# Mutating a nanobody against a Bacteroidota antibiotic biosynthesis monooxygenase

The starting design was a 112-residue nanobody (VHH) set against the helices, loops and strand residues on one side of an antibiotic biosynthesis monooxygenase from Bacteroidota. All structures and outcomes described here were computed, with designs judged at their predicted interface, and none was measured. Residues are numbered sequentially along each chain, without an antibody numbering scheme.

Target sequence: MKKLTIVAKLKAQKGKESETRKALEALIPITLKEEGCLEYRLHVNTDNEGEFMFYENWTSHDLWQKHMNNTHLQDFVAKMDQFVDGDIDLSTWFEG

Starting nanobody: EVQLVESGGGLVQAGGSLRLSCVASGIDVRKHYMAWYRQPPGNERDWVATIFFKSPQYADSVKGRFTVSRDNAKNTLYLQMNSLEPEDTATYYCWDSFSEIWGQGTLVTVSS

The two are predicted to dock like this:
């Protein structure tokens, strides 16, 4: 049981910062109920209110992959080009 | 209709390389959580690699040898397989998480 840490970063389009934040915040209560989700916290860059980072911890890689299949994430991704600038920058980590 | 079509499989000597392709239609590969799986003869289908945007992940058995990537203009997912070993022999499948669609598979045989 190797706990998996996720760092996911994204940037709102200019003028879409509040809309992007609201869409990201909507993911939190649903994701926290998913099997294996230990932590799912949204952060905002100290110098740029349109740059966001999710800090996540999951009990296993497999359960995080199951999260990636869920419809609430699919719905977000389907709409993201309307308010997110570019791609999501995601990396995976083990506790050192 | 979502379709995934793999190609590039074949017979290769141990230590060799192959590049597999998965051409997608009906989805935008840039935004989808997509994966490669493989099924060795007589065994279960095993996860190999996943890609979401520019972020790949790999099974431990293939790290450092395999690279997943995509070409968004061609709507195509790739698996570059280097330093192939006989235990890499399998049918390789492309999978799209969001649509839950599998490709038909492409056979890779690695001879000793």
């Amino acid at each position: 049981m190797k706990k998996l840490t996720i760092v996911a970063k994204l940037k709102a389009q200019k003028g879409k910062e509040s809309e992007t934040r609201k869409a990201l915040e909507a993911l939190i209560p649903i994701t926290l109920k998913e099997e294996g989700c230990l932590e799912y916290r949204l952060h905002v860059n100290t110098d740029n209110e349109g740059e966001f980072m999710f800090y996540e911890n999951w009990t296993s890689h497999d359960l995080w992959q199951k999260h990636m299949n869920n419809t609430h994430l699919q719905d977000f991704v389907a709409k993201m080009d309307q308010f997110v600038d570019g791609d999501i920058d995601l990396s995976t980590w083990f506790e050192g | 209709e979502v379709q995934l079509v793999e190609s590039g499989g074949g017979l290769v000597q141990a230590g060799g390389s192959l590049r597999l392709s998965c051409v997608a239609s009906g989805i935008d590969v840039r935004k989808h959580y997509m994966a490669w799986y493989r099924q060795p003869p007589g065994n279960e289908r095993d996860w190999v690699a996943t890609i979401f945007f520019k972020s790949p992940q790999y099974a431990d058995s293939v790290k450092g040898r395999f690279t997943v990537s995509r070409d968004n203009a061609k709507n195509t997912l790739y698996l570059q397989m280097n330093s192939l070993e006989p235990e890499d022999t399998a049918t390789y499948y492309c999978w799209d998480s969001f649509s839950e669609i599998w490709g038909q598979g492409t056979l890779v045989t690695v001879s000793s």

In CDR1, the nanobody's R30 formed salt bridges with target D81 and D87, while K31 paired with D81 and hydrogen-bonded to the backbone of target V77 and A78. Its Y33 lay against target W64, Q65 and M68, and hydrogen-bonded to Q65, as did T50 of CDR2.

CDR2 also covered a largely nonpolar patch, with F52 on target M68, V77 and I88, and F53 on target M80, D87 and I88. Nearby, S55 hydrogen-bonded to the backbone of target L90, and Q57 rested on target W64 and T92. In CDR3, S97 hydrogen-bonded to target N69 and F98 leaned on target Q74 and V77. Framework residue W47 touched target H61.

Each trial was made from, and compared with, the best design up to that point, called the working design.

## Trial 1: F to Y at position 53 and S to M at position 55

With these two CDR2 mutations, the nanobody was far less likely to bind, by the model. No reliable pose emerged, so the new contacts were unknown. Tyrosine added a hydroxyl to a ring that had fitted against target M80, D87 and I88, and methionine removed the hydroxyl of a serine that had bonded to the backbone of target L90. Either could have been responsible, and the starting design was retained.

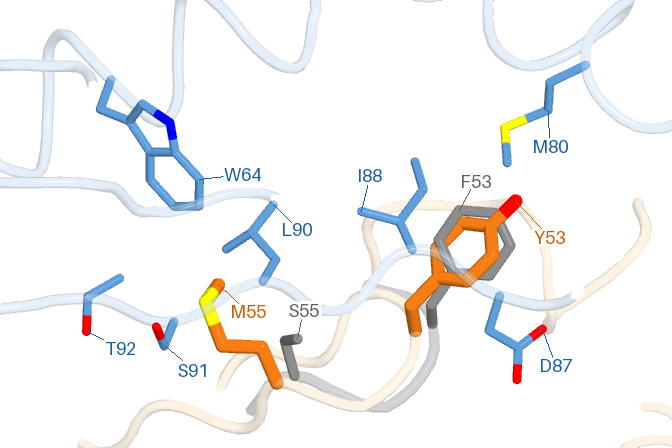
F to Y at position 53 and S to M at position 55 near target M80, D87, I88 and L90, with old side chains gray, new ones orange and target residues blue. Only one of the repeated predictions is pictured each time, with dashes for its possible hydrogen bonds; the discussion ignores those that don't recur across predictions.

## Trial 2: F to W at position 52 and Q to E at position 57

Predicted affinity increased with this pair of CDR2 mutations. W52 kept the phenylalanine's contacts with target M68 and I88 and exchanged V77 for L90. E57 stayed on target T92 but left W64 for H61, with which it formed a hydrogen bond.

A larger ring plausibly suited the broad nonpolar patch, and a carboxylate is a good acceptor for a histidine's hydrogen bond. The trial did not separate their contributions. Both mutations entered the working design.

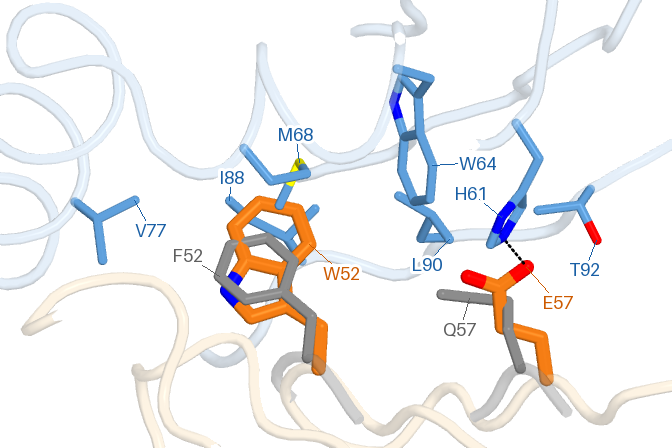
F to W at position 52 and Q to E at position 57, with target H61, M68, I88, L90 and T92.

## Trial 3: Y to R at position 33 and W to F at position 52

Placing arginine in CDR1 while restoring the original phenylalanine in CDR2 gave a design that was inferior by the score. R33 touched only target M68, giving up the tyrosine's contact with W64 and its hydrogen bond to Q65. F52 reached target M68 and L90 but not I88, and the nanobody's W47 left target H61. Both sites had lost aromatic surface, a possible reason for the decline. Neither mutation was kept.

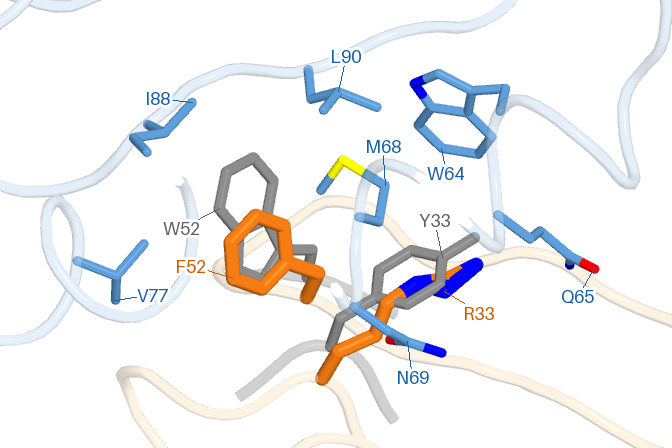
Y to R at position 33 and W to F at position 52, beside target W64, Q65, M68, I88 and L90.

## Trial 4: E to N at position 100

This CDR3 mutation left predicted affinity essentially unchanged. In the working design, E100 hydrogen-bonded to target N69, whereas N100 made no consistent contact with the target. The bond evidently added little, as often happens when polar groups can bond to water instead. E100 stayed.

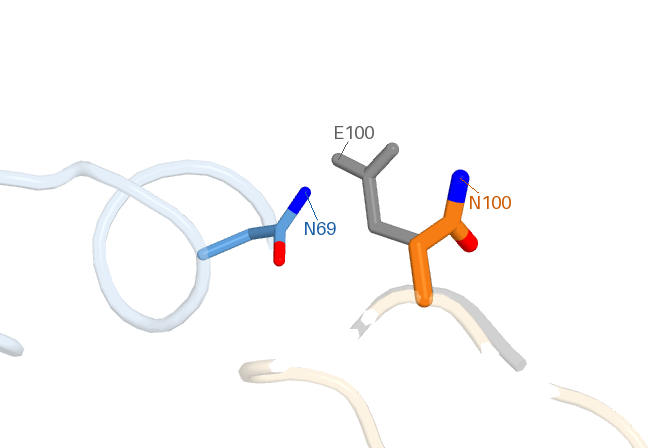
E to N at position 100, with target N69.

## Trial 5: S to R at position 55 and E to L at position 57

The nanobody carrying these CDR2 mutations was predicted to bind worse. R55 lay along target L90 and S91 without the serine's backbone hydrogen bond, and L57 touched T92 but lost H61. The nanobody's R30 also lost a hydrogen bond that it made to the backbone of target G86 in the working design.

New hydrogen bonds did appear, from the nanobody's Y33 to target H61 and from its Y37 to target Q65, but apparently did not compensate. The pair was discarded.

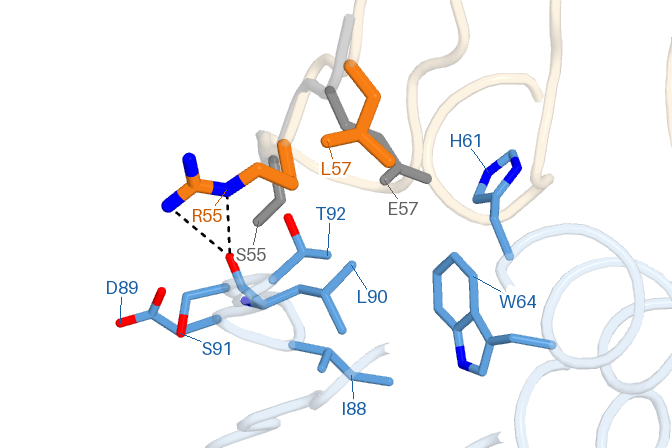
S to R at position 55 and E to L at position 57, near target H61, L90, S91 and T92.

## Trial 6: F to M at position 53 and E to S at position 57

Predicted affinity was much lower after these mutations. M53 met the same target residues as the phenylalanine, M80, D87 and I88, while the short S57 no longer held on to H61 or T92. The lost reach at position 57 may have mattered, and a flexible methionine may have filled its site less well than a flat ring, but the contacts alone did not explain so large a drop. The working design stood.

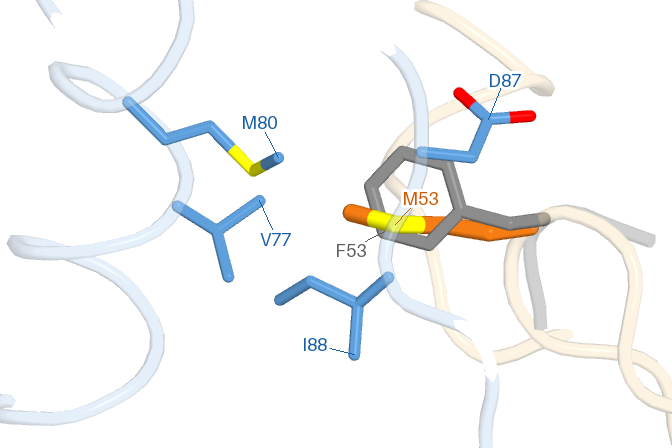
F to M at position 53, with target V77, M80, D87 and I88.

## Trial 7: F to I at position 53 and F to W at position 98

Changing these phenylalanines, in CDR2 and CDR3, made the design far inferior by the score. The model could not place the nanobody with confidence. Isoleucine put a branched side chain where a ring had met target M80, D87 and I88, and tryptophan enlarged the ring that had met target Q74 and V77. This trial alone could not assign the loss to either, and the pair was dropped.

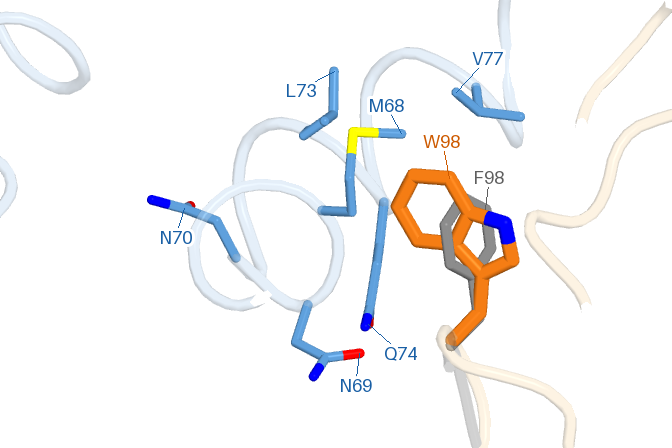
F to W at position 98, with target M68, N69, Q74 and V77.

## Trial 8: F to R at position 53

On its own, this mutation made the nanobody far less likely to bind, by the model, and no dependable pose was found. Arginine might have seemed a natural partner for target D87, but the phenylalanine had also covered the nonpolar M80 and I88, and the nanobody's R30 already paired with D87. Together with the earlier trials at this position, the result suggested a need for a plain aromatic ring. F53 remained.

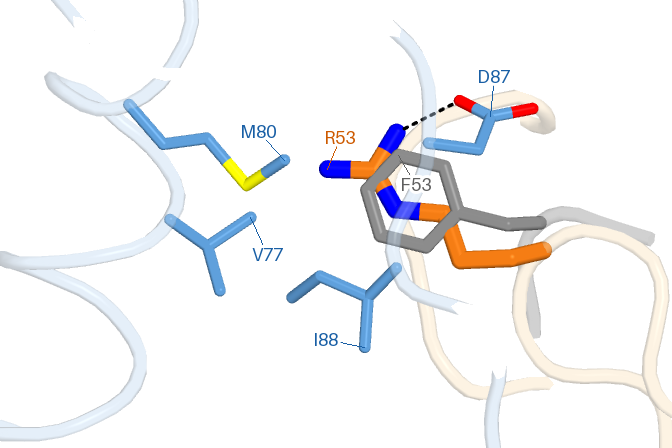
F to R at position 53, beside target V77, M80, D87 and I88.

## Trial 9: E to L at position 57

Predicted affinity decreased when leucine was introduced alone. L57 still touched target H61 and T92 but could not hydrogen-bond to the histidine. Elsewhere, the nanobody's W95 gained contact with target N69, and its R30 lost the bond to the backbone of target G86. Occupying the space therefore seemed insufficient, and the glutamate's polar end probably contributed. E57 was retained.

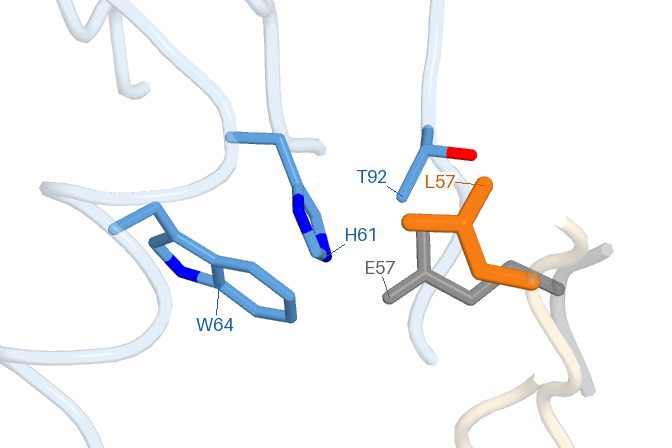
E to L at position 57, with target H61, W64 and T92.

## Trial 10: Y to F at position 33 and S to K at position 97

This combination of CDR1 and CDR3 mutations was predicted to bind much worse. F33 preserved the ring's contacts with target W64, Q65 and M68 but lacked the hydroxyl that had bonded to Q65. K97 lay against target Q65 and M68 and did not replace the serine's bond to N69.

Other contacts shifted too: the nanobody's W52 lost target I88, and its D28 came close to the similarly charged target D81. The cost may have come from this wider disturbance as well as from the missing bonds. Neither mutation was carried forward.

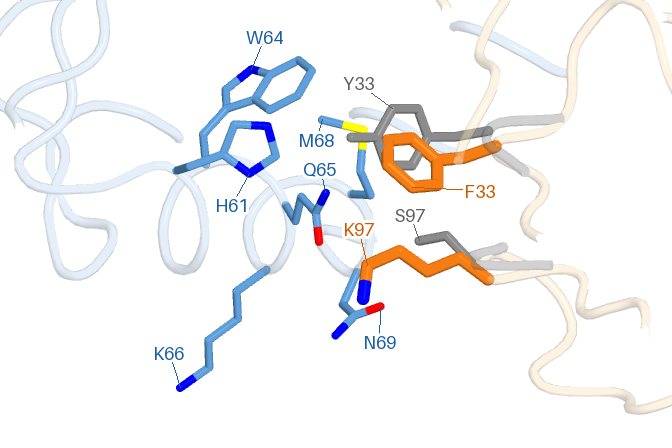
Y to F at position 33 and S to K at position 97, near target W64, Q65, M68 and N69.

## Trial 11: S to E at position 55

Predicted affinity was lower with this single CDR2 mutation. Like the arginine tried earlier, E55 touched target L90 and S91 but made no hydrogen bond to the L90 backbone, and the nanobody's R30 again lost its bond to target G86. Since side chains of opposite charge gave the same pattern, the likelier explanation was that a short hydroxyl fitted this strand better than a long side chain. S55 stayed.

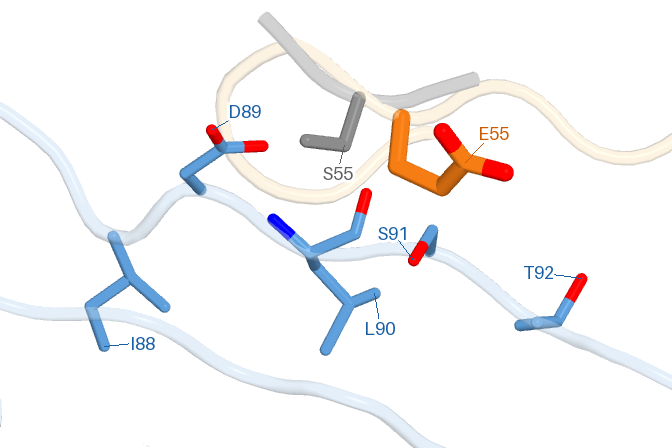
S to E at position 55, alongside target D89, L90, S91 and T92.

## Trial 12: R to S at position 30 and E to K at position 57

These mutations, in CDR1 and CDR2, caused a large decrease in predicted affinity and left the pose uncertain. Serine removed the positive charge that had paired with target D81 and D87, while lysine reversed the charge that had faced target H61. Either change could have weakened the polar contacts, and their effects could not be separated. Both were discarded.

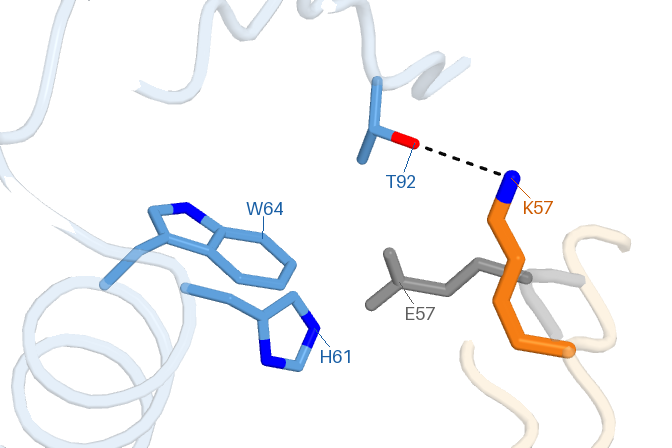
E to K at position 57, with target H61, W64 and T92.

## Trial 13: F to W at position 98

Made alone, this CDR3 mutation was superior by the score. W98 kept the contacts with target Q74 and V77, extended to N69, and hydrogen-bonded to the backbone of M68, something phenylalanine cannot do because it lacks the indole NH. The nanobody's W52 also gained target L73 and its F53 gained V77, although its K31 lost the bond to target A78 and its W47 left target H61.

The added bond and fuller packing probably accounted for the gain, and the result pointed to isoleucine at position 53 as the likely problem in trial 7. W98 joined the working design.

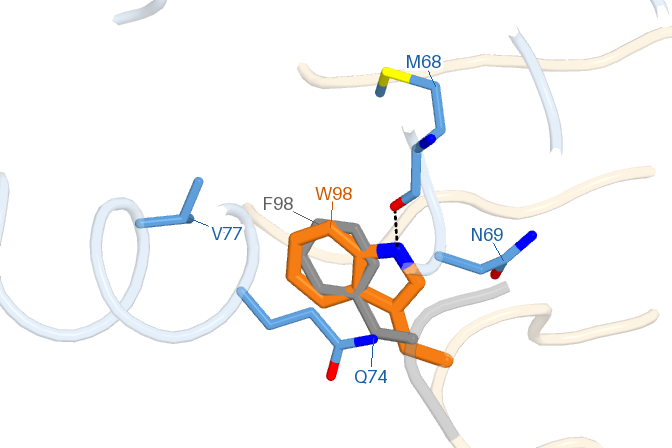
F to W at position 98, against target M68, N69, Q74 and V77.

## Trial 14: Y to M at position 33 and F to A at position 53

The design with these mutations was predicted to bind far worse, and the model settled on no trustworthy pose. Methionine removed the hydroxyl that had bonded to target Q65, and alanine removed the ring that by then touched target V77, M80, D87 and I88. The outcome matched every other replacement of F53, although position 33 may have shared the blame. The working design was unchanged.

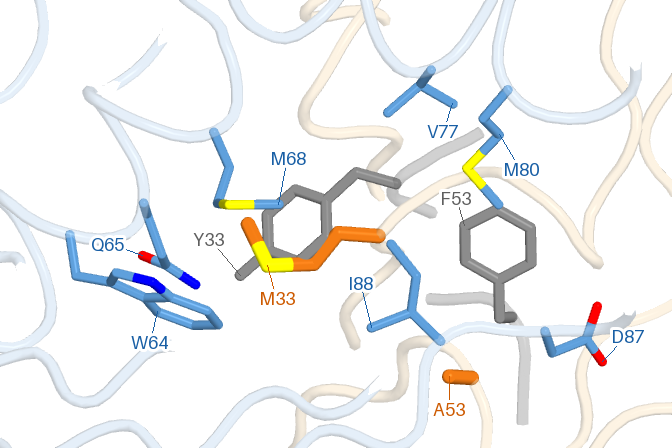
Y to M at position 33 and F to A at position 53, near target Q65, M68, V77, M80, D87 and I88.

## Trial 15: Y to N at position 33 and S to Y at position 55

By the model, this pair made the nanobody less likely to bind. N33 hydrogen-bonded to target Q65 and N69 but no longer covered M68. Y55 spread over target L90, S91 and T92 and bonded to T92, while the serine's bond to the L90 backbone disappeared. The nanobody's E57 lost its own bond to T92, and its W52 lost target V77.

The new polar contacts apparently did not make up for the lost packing and backbone bond. Neither mutation was kept.

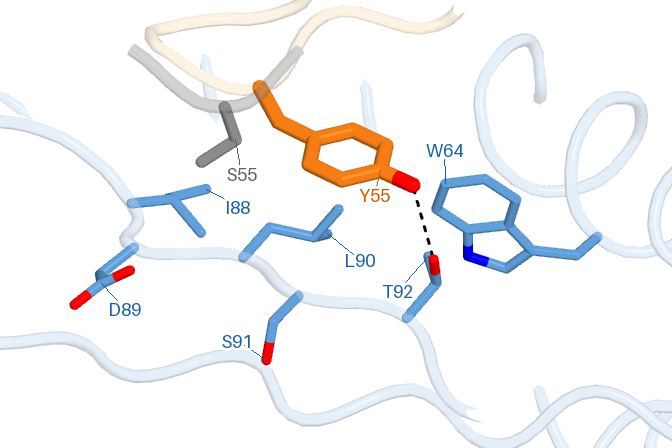
S to Y at position 55, alongside target L90, S91 and T92.

## Trial 16: S to H at position 97

This CDR3 mutation scored about level with the working design. H97 only grazed target Q65 and N69 in place of the serine's hydrogen bond to N69, and the nanobody's W98 lost its contact with N69. As at position 100, a bond to N69 seemed dispensable. S97 was retained.

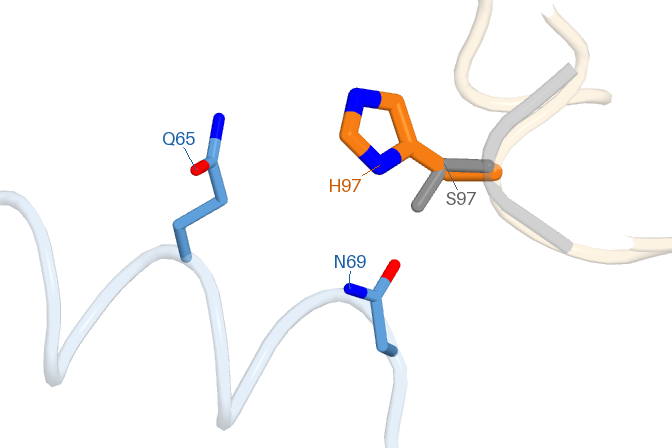
S to H at position 97, with target Q65 and N69.

## The final design

The best design overall came from trial 13 and carried F to W at position 52, Q to E at position 57 and F to W at position 98. Its predicted affinity was much higher than that of the starting design, and its interface was modelled with confidence.

Final nanobody: EVQLVESGGGLVQAGGSLRLSCVASGIDVRKHYMAWYRQPPGNERDWVATIWFKSPEYADSVKGRFTVSRDNAKNTLYLQMNSLEPEDTATYYCWDSWSEIWGQGTLVTVSS

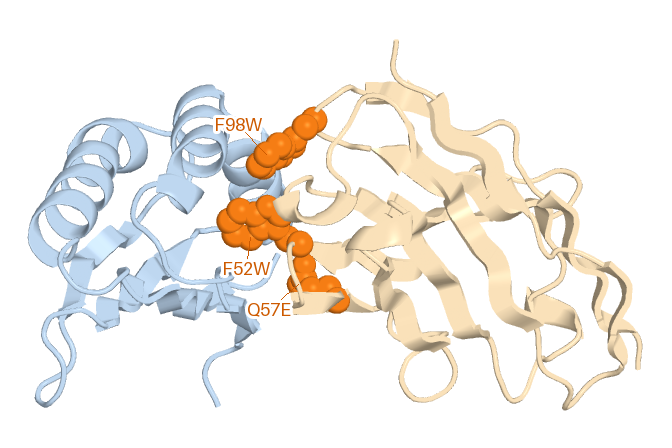
The whole final complex, with the target pale blue, the nanobody pale orange and the side chains that differ from the start as orange spheres.

## What the target wants from a binder

The predictions favored aromatic rings over the target's nonpolar patch of M68, L73, V77, M80, I88 and L90. On the nanobody, that meant phenylalanine at position 53, tryptophan at position 98 for its extra surface and backbone hydrogen bond, and probably tryptophan at position 52, which was never tested alone.

Around these rings, they favored a small hydroxyl at position 55 for the backbone of target L90, and glutamate at position 57 for target H61 and T92. Tyrosine at position 33 combined packing on target M68 with a bond to Q65, and the positive R30, K31 and framework R70 met target D81 and D87, though none of these nanobody residues was tested in isolation. Positions 97 and 100 each tolerated losing a bond to target N69.

The predictions argued against replacing F53, lengthening the side chain at position 55, or giving up the hydrogen-bonding glutamate at position 57. Every design that lost Y33 or R30 was also predicted to bind worse, always with another mutation present.